# A minibinder against the strand edge and helix of an ATPase domain

A phenylalanine stands out from a helix of the target, a histidine kinase/HSP90-like ATPase domain-containing protein from Anaeromyxobacter. Beside that helix runs a β-strand with an edge available for pairing, and a 64-residue minibinder covers both.

Target sequence: MTPSEGPARGAPKPILLFLRMCPVWVFVDEVRHFVESFCACAGVSPERESQLALATHELMQNAITHSTSACIELRLAIDAGRDAVEVSLTNDCSPGAPEALRSRLAALQAEPPLASYLHTMAADPRARGGLGLARVRYEAQLELDVTTEAGRLTVKAFGQLNPPPLAAATGASHG

Starting binder: MYQVTIILGGNTLFNEITDEEFERITESDDPNTPENDRKLGRHARAVFRQAAEDLKELLRKLRQ

Folding the sequences together gives this model.
Amino acid sequence: MTPSEGPARGAPKPILLFLRMCPVWVFVDEVRHFVESFCACAGVSPERESQLALATHELMQNAITHSTSACIELRLAIDAGRDAVEVSLTNDCSPGAPEALRSRLAALQAEPPLASYLHTMAADPRARGGLGLARVRYEAQLELDVTTEAGRLTVKAFGQLNPPPLAAATGASHG
Amino acid sequence: MYQVTIILGGNTLFNEITDEEFERITESDDPNTPENDRKLGRHARAVFRQAAEDLKELLRKLRQ
Repeated sequence: MTPSEGPARGAPKPILLFLRMCPVWVFVDEVRHFVESFCACAGVSPERESQLALATHELMQNAITHSTSACIELRLAIDAGRDAVEVSLTNDCSPGAPEALRSRLAALQAEPPLASYLHTMAADPRARGGLGLARVRYEAQLELDVTTEAGRLTVKAFGQLNPPPLAAATGASHG
Repeated sequence: MYQVTIILGGNTLFNEITDEEFERITESDDPNTPENDRKLGRHARAVFRQAAEDLKELLRKLRQ
């Protein structure tokens, strides 16, 4: 975790995508398709491309549902030199929304991704944002973080650009 | 209003459409109507499709 993890000399520079848009449902599909194209052009594997598109979909639904302003912002960073990827959505929110979301996230993170996903499915389907975040953790193999600044909420999903295959992560139990 | 910014080794793609239709739509009580979905969907698809083509061309040039 030291700062020495910066890009090696000669490593490719990070690729950044930034989108700013109004919070309307029709953009969810169009942005998801663009993220797929962006990832493919950036050389992301087909499986990871699908996972990032899933995360984009879920984070956008959360941002649109909870936005209190005419603007949401998406950032996607692909850093091959550090084997890292990150997608985040930022929106203005009501004063209590960050604490509620942090509480939901802490509950999800108290368990491994699959367990929290199954428990969320069983407990309350009406907690739609919670199910989506559980899916990002389990299906997209991304960690979640929530930050706030100046009344704006950012939900970030991040992880390795080339993570272990999901089947290997769940099925390697013989040893 | 929406804008697309892509940064690749110092290159920037930027797309913005003028917001007159957006402002009309966002002034309504519910901007997520079937009519707005069709209009905004057509605009968004055109913008994002062009941005994807520009991205492919930019990456092709950078690989040479």

None of the structures or binding effects described here is measured; all are computed.

The phenylalanine is target F34, surrounded at the start by binder V4, I6, F48, A51 and A52. The binder's first strand pairs with the target strand through backbone hydrogen bonds, its second helix lies along the target helix, and a binder loop reaches target V24 and W25. Each mutant is made from the best design so far, called the reference, and is compared with it.

## The paired strands and their surroundings

With the starting design as the baseline, Q3E leaves predicted affinity about where it is. Binder Q3, on the strand, bonds to target R20 through the backbone and through a further hydrogen bond. Glutamate keeps the backbone pairing and forms a salt bridge, while binder I6 loses contact with target L17. An exposed ion pair competes with water, which may explain the even trade. Q3 stays.

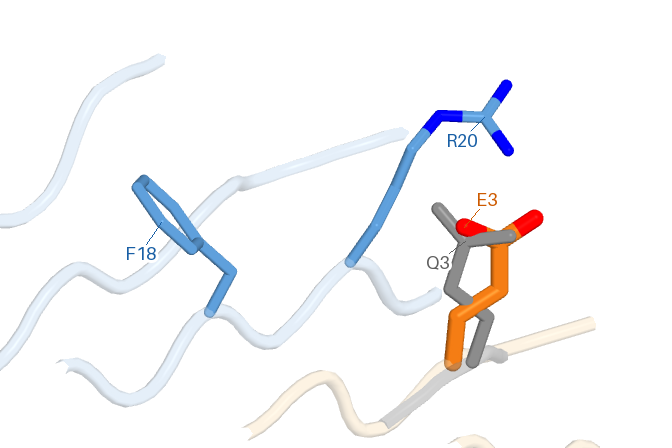
Q3E beside target F18 and R20, with the old side chain in gray, the new one in orange and target residues in blue. Each close-up shows one of several predicted models, with close polar atoms joined by dashes; the description keeps to bonds found in a majority of the models.

Per the model, I6V/G9E probably boosts affinity for the target. On the strand, the smaller valine still meets target F34 and F38 but no longer reaches L17. Loop position 9 has no stable partner before or after, and binder K56 loses target C41. These contacts do not explain the gain, and neither mutation can be credited alone. The double mutant becomes the reference.

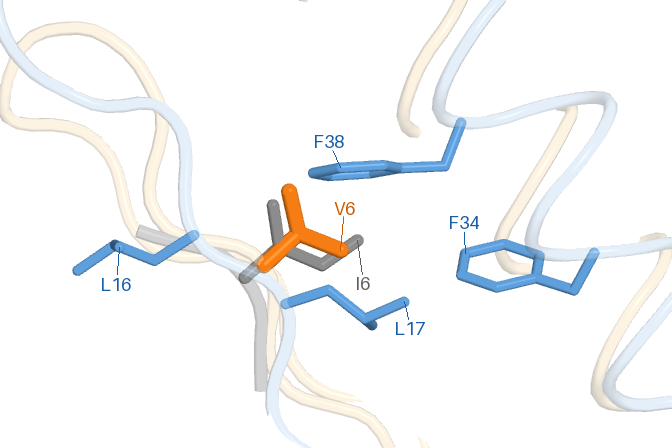
I6V with target L16, L17, F34 and F38.

Next comes P31R/F48M, which diminishes predicted binding. In the second helix, methionine reaches the same target residues as phenylalanine: E30, V31 and F34. In the loop, arginine gives up the proline's contact with target V24, and binder N32 loses both V24 and its hydrogen bond to the target W25 backbone. A loop loosened by the loss of proline is one plausible cause, though F48M may contribute. Neither mutation is kept.

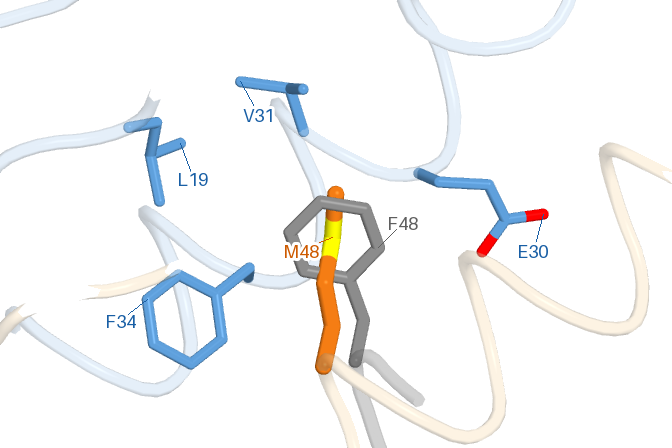
F48M with target L19, E30, V31 and F34.

On a first look, M1I seems to hurt modelled binding. The binder's terminal methionine rests against target R20 and shares a backbone hydrogen bond with C22, whereas isoleucine only grazes target R20, M21 and C22. Binder I7, F22 and P31 also lose their contacts with target F18, C22 and V24, respectively. The end of the pairing appears to fray, so M1 remains.

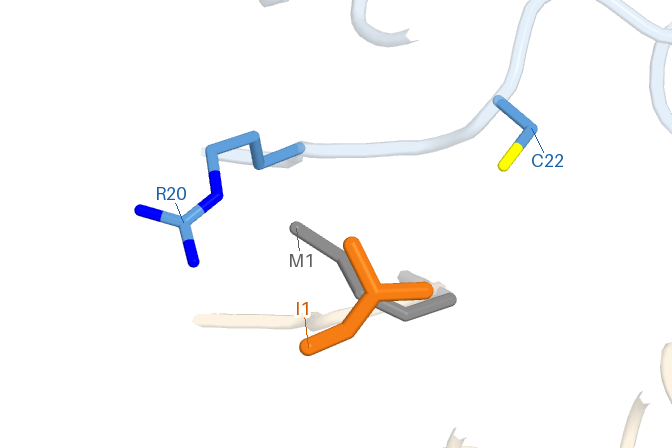
M1I next to target R20 and C22.

## The second helix and the strand beside it

With L40Q/R45K, the binder likely ranks below the reference in predicted affinity. Both positions lie in the second helix. Leucine covers target V26, which glutamine hardly reaches, and lysine stays against target E30 without the arginine's salt bridge. Binder F48 gains target F27, but binder F22, P31 and N32 lose packing around target C22 and V24. Either mutation could be responsible, and both are dropped.

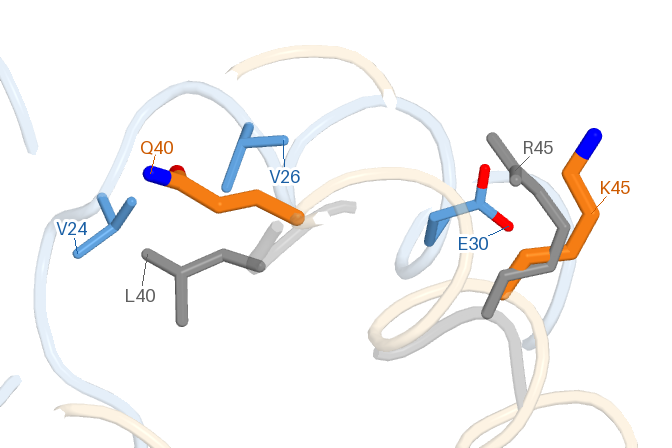
L40Q/R45K with target V24, V26 and E30.

Against the reference, Q3V/L59V keeps computed affinity near baseline. Valine at strand position 3 only brushes target R20 and lacks the backbone hydrogen bond, while valine at helix position 59 meets target C41 as leucine does. Binder N32 again loses target V24 and W25, which suggests that those losses alone do not account for the P31R/F48M result. The reference is unchanged.

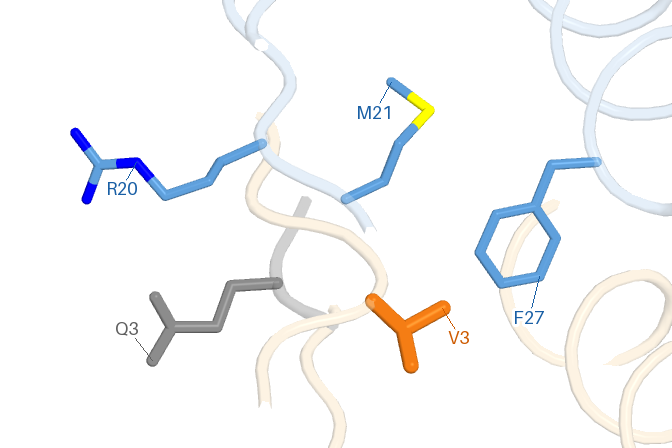
Q3V with target R20, M21 and F27, the old binder superimposed on the new pose.

According to the model, F48N probably boosts affinity by a large margin. The binder's phenylalanine lies against target E30, V31 and F34. Asparagine keeps only F34 as a packing partner and adds a hydrogen bond to the backbone of target E30. Elsewhere, binder M1 gains target M21 and C71, and binder Y2 gains target V31, while binder V6 loses target F34 and the binder loop loses target V24.

Removing an aromatic ring from an interface is often costly. Here the ring may crowd the target helix, so that a small amide lets the neighbors settle closer. F48N is carried forward.

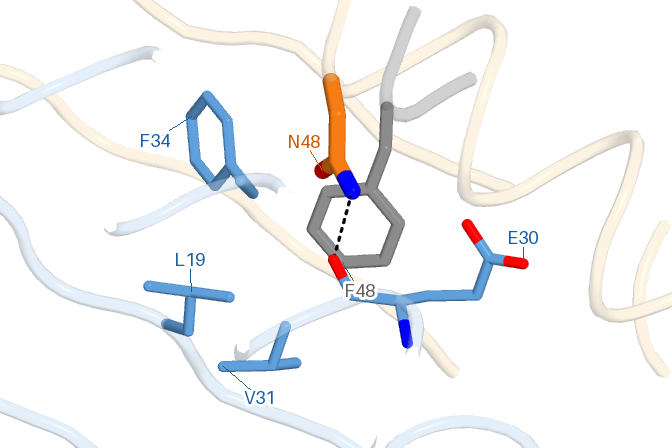
F48N with target L19, E30, V31 and F34.

Consider now D37S/A52I, which enhances predicted binding. Binder position 37, early in the second helix, contacts target V26 as either aspartate or serine. Farther along, binder A52 scarcely reaches target F34 and C41, whereas isoleucine fits among target F34, S37, F38 and C41. Binder F22 and P31 pick up target V24, binder N32 recovers its bond to target W25, and binder M1 loses target C71.

Filling a mostly nonpolar hollow is an attractive explanation, but no mutant separates the two changes. Both enter the reference.

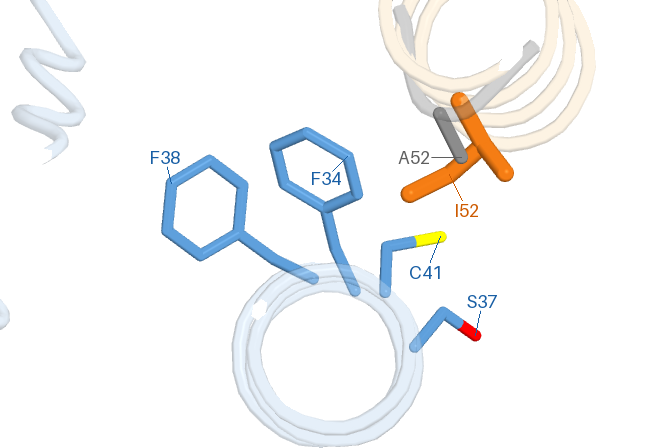
A52I among target F34, S37, F38 and C41.

## Side chains along the strand edge

In the prediction, M1V seems neutral for binding. Valine gives up methionine's contact with target R20 but keeps target M21 and the backbone hydrogen bond to C22, while binder F22 loses target V24. Valine and isoleucine are both β-branched, so branching alone cannot explain the earlier cost of M1I. The surviving hydrogen bond may make the difference, as may the changed reference. M1 is retained.

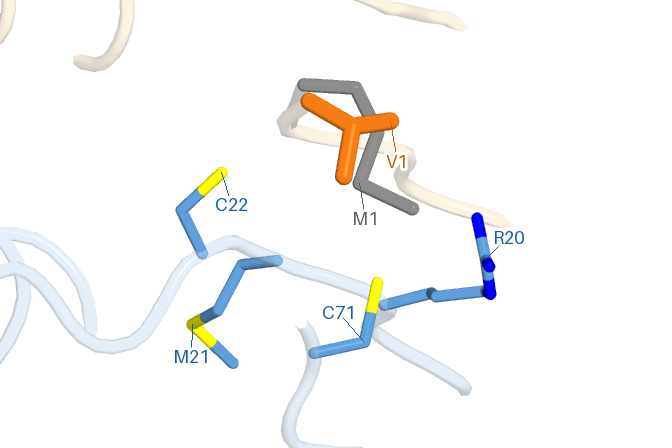
M1V with target R20, M21, C22 and C71.

With V6I, the binder is expected to rank alongside the reference. Valine contacts target F38, and the restored isoleucine reaches target I15 as well. The extra methyl group finds a partner without any evident benefit, so in this background either branched side chain appears to serve. V6 stays.

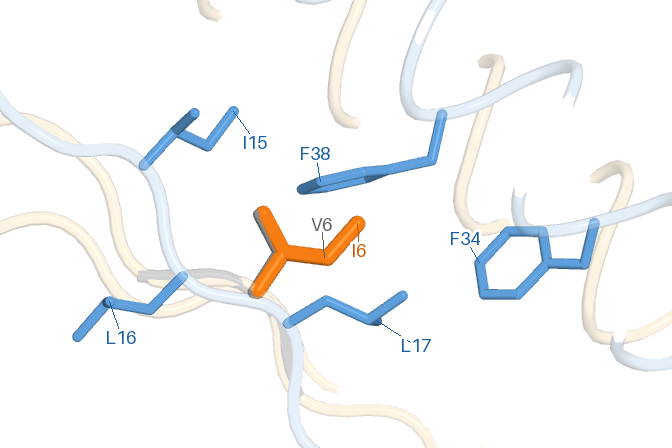
V6I with target I15, L16, L17, F34 and F38.

Relative to the reference, E9R holds predicted affinity about level. In this reference binder E9, in the loop after the strand, lies against target K13, and arginine does the same. If attraction between glutamate and lysine were important, reversing the charge should carry a penalty, so charge probably matters little here. The mutation is not adopted.

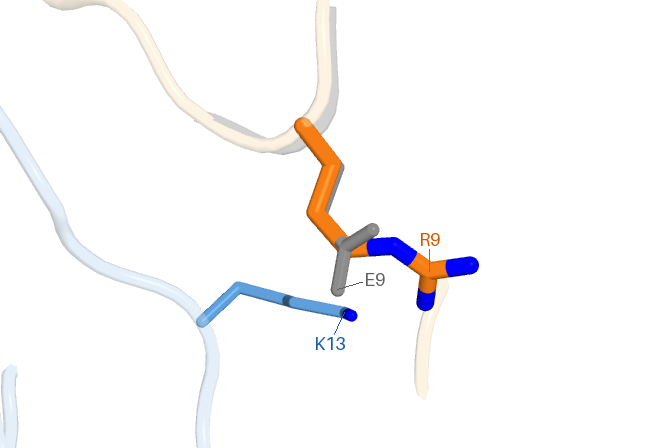
E9R beside target K13.

Per the model, Q3E probably does not alter affinity in the present reference either. Glutamine and glutamate both keep the backbone pairing with target R20, and glutamate again adds a salt bridge. The same result in two backgrounds suggests that this ion pair only repays the cost of stripping water from its charges. Q3 remains.

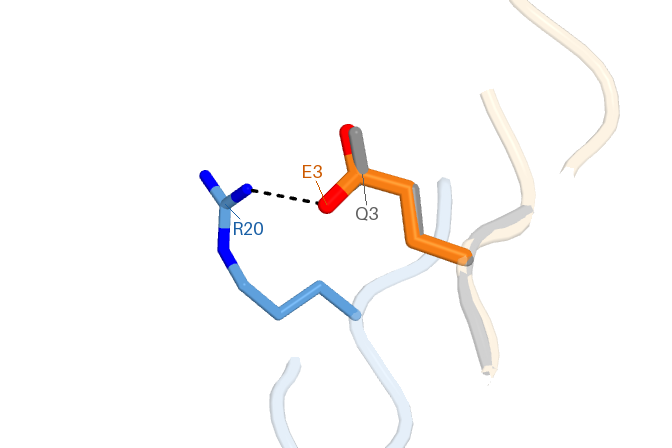
Q3E beside target R20.

Here the mutant is V6I/E9Q, and computed binding is essentially unaffected. Isoleucine again adds target I15 to the contact with F38, and glutamine takes the place of glutamate against target K13. The reference stands.

This mutant carries neither V6 nor E9, yet it holds its rank. The earlier gain from I6V/G9E might therefore reflect the removal of a flexible glycine, or it might depend on the earlier background.

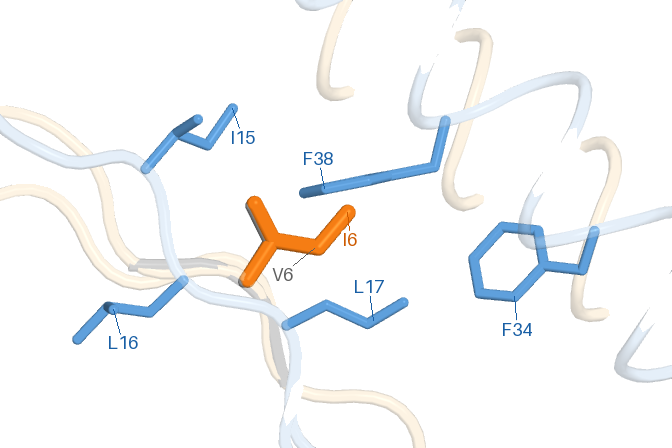
The V6I mutation of V6I/E9Q, with target I15, L16, L17, F34 and F38.

A look at Y2F suggests no real change in modelled binding. The binder's tyrosine sits where the target's strand and helix meet, against M21, F27 and V31, and phenylalanine keeps the same partners. The ring appears to supply these contacts, with little help from the hydroxyl group. Y2 is kept.

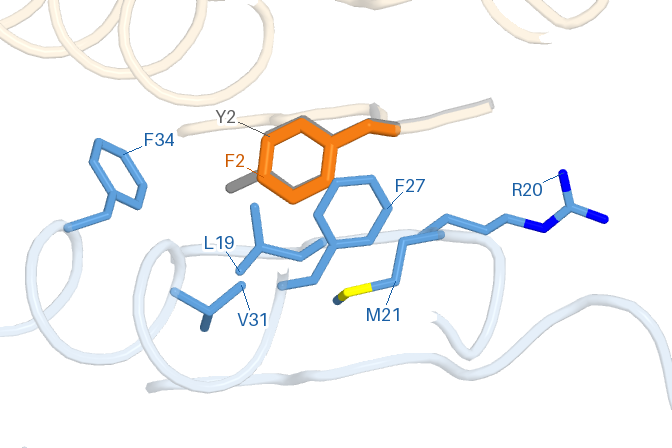
Y2F with target L19, R20, M21, F27, V31 and F34.

With I7F, the binder likely sits level with the reference in predicted affinity. Isoleucine pairs with the backbone of target L16 and spans the side chains of target L16 and F18. Phenylalanine preserves both interactions with L16 but loses F18. A larger nonpolar residue does not necessarily cover more of the target, and I7 stays.

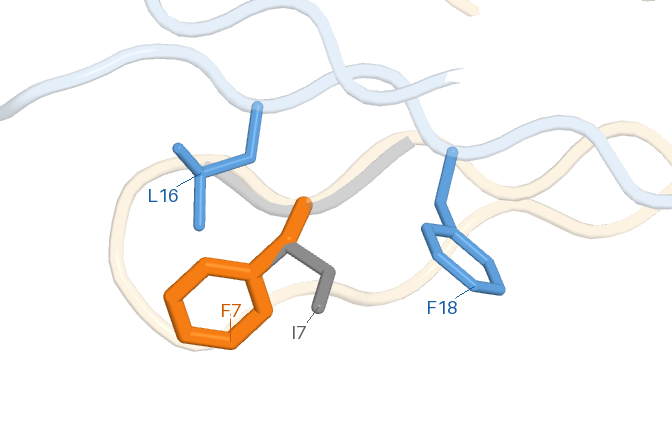
I7F with target L16 and F18.

## Across the helix face and the strand

Taking the reference as the baseline, R45L leaves expected affinity much the same. Binder R45, in the second helix, lies along target E30 and forms a salt bridge with it, whereas leucine makes only glancing contact. The bridge thus seems dispensable here. That shifts suspicion toward L40Q in the earlier L40Q/R45K mutant, although both the substitution and the background differ. R45 is retained.

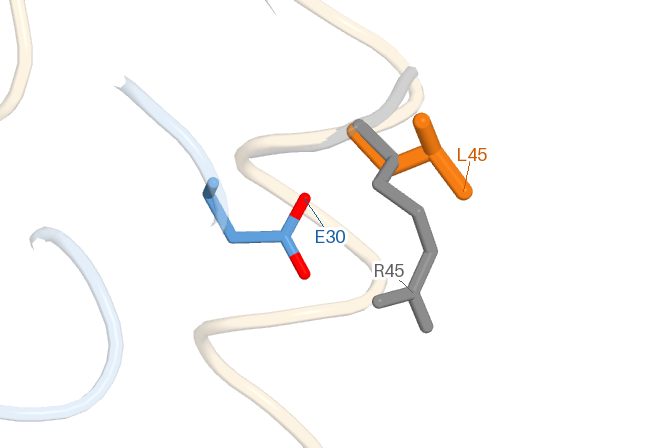
R45L beside target E30.

By the model's estimate, T5V probably leaves affinity unaltered. Binder T5 pairs with target F18 through the backbone, and valine does likewise. The two side chains have nearly the same shape and both suit a β-strand, which may be why exchanging a hydroxyl for a methyl matters so little. The reference keeps T5.

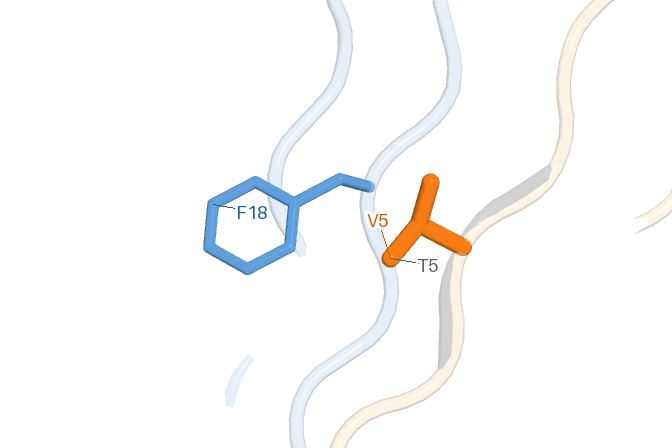
T5V beside target F18.

Now take Y2M/T5V, which leaves predicted binding about the same. Methionine keeps the tyrosine's contacts with target M21 and F27 but loses V31, and valine again preserves the backbone pairing with target F18. Since T5V is neutral alone, a flexible nonpolar chain seems able to stand in for the ring at binder position 2. Neither mutation is carried forward.

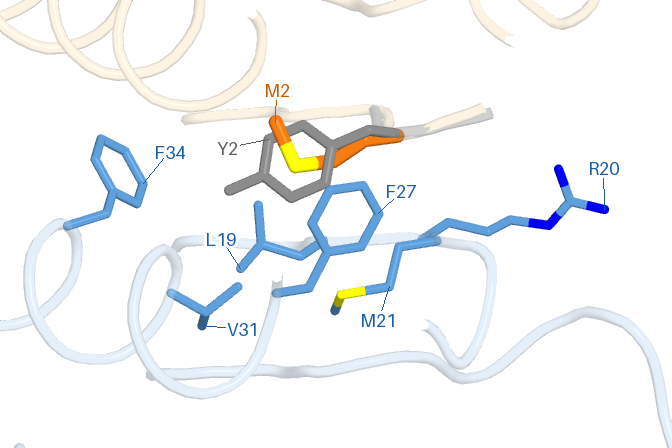
Y2M with target L19, R20, M21, F27, V31 and F34.

## The whole interface

The best design of the series carries I6V/G9E/D37S/F48N/A52I and ranks far above the start in predicted binding, with a confidently modelled interface.

Its sequence: MYQVTVILEGNTLFNEITDEEFERITESDDPNTPENSRKLGRHARAVNRQAIEDLKELLRKLRQ

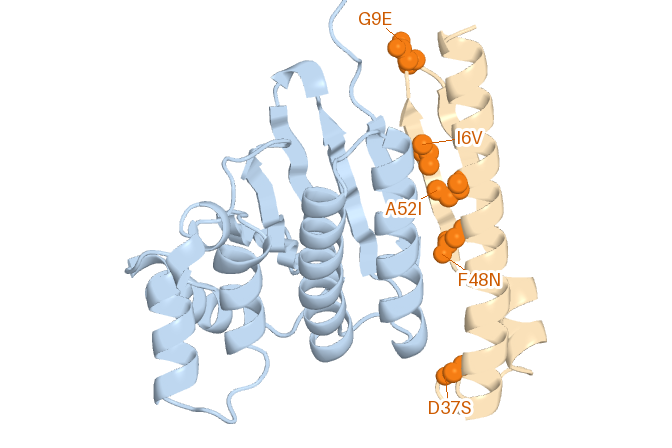
The whole complex, with the target in pale blue, the binder in pale orange and the side chains that differ from the start as orange spheres.

The predictions favor a binder that extends the target's sheet, with binder positions 1, 3, 5 and 7 making backbone hydrogen bonds to target C22, R20, F18 and L16. Nonpolar side chains at binder positions 2, 4, 6 and 8 cover the seam between the target's strand and helix. Tyrosine, phenylalanine or methionine serves at position 2, valine or isoleucine at 6, and methionine or valine at 1.

On the binder's second helix, the clearest preference is for small, polar asparagine over phenylalanine at position 48. In the best design it still touches target F34, but its hydrogen bond to target E30 is no longer seen, so size may matter more than that bond. One turn along, the predictions favor isoleucine at binder position 52, among target F34, S37, F38 and C41, in combination with serine at binder position 37.

The changes to avoid, at least in the background where they are tested, are M1I, P31R/F48M and L40Q/R45K, each of which disturbs contacts around target C22 to W25. Adding a salt bridge to target R20, removing the one to target E30 or reversing the charge beside target K13 makes little predicted difference. The models chiefly favor a paired strand and side chains sized to fit around target F34.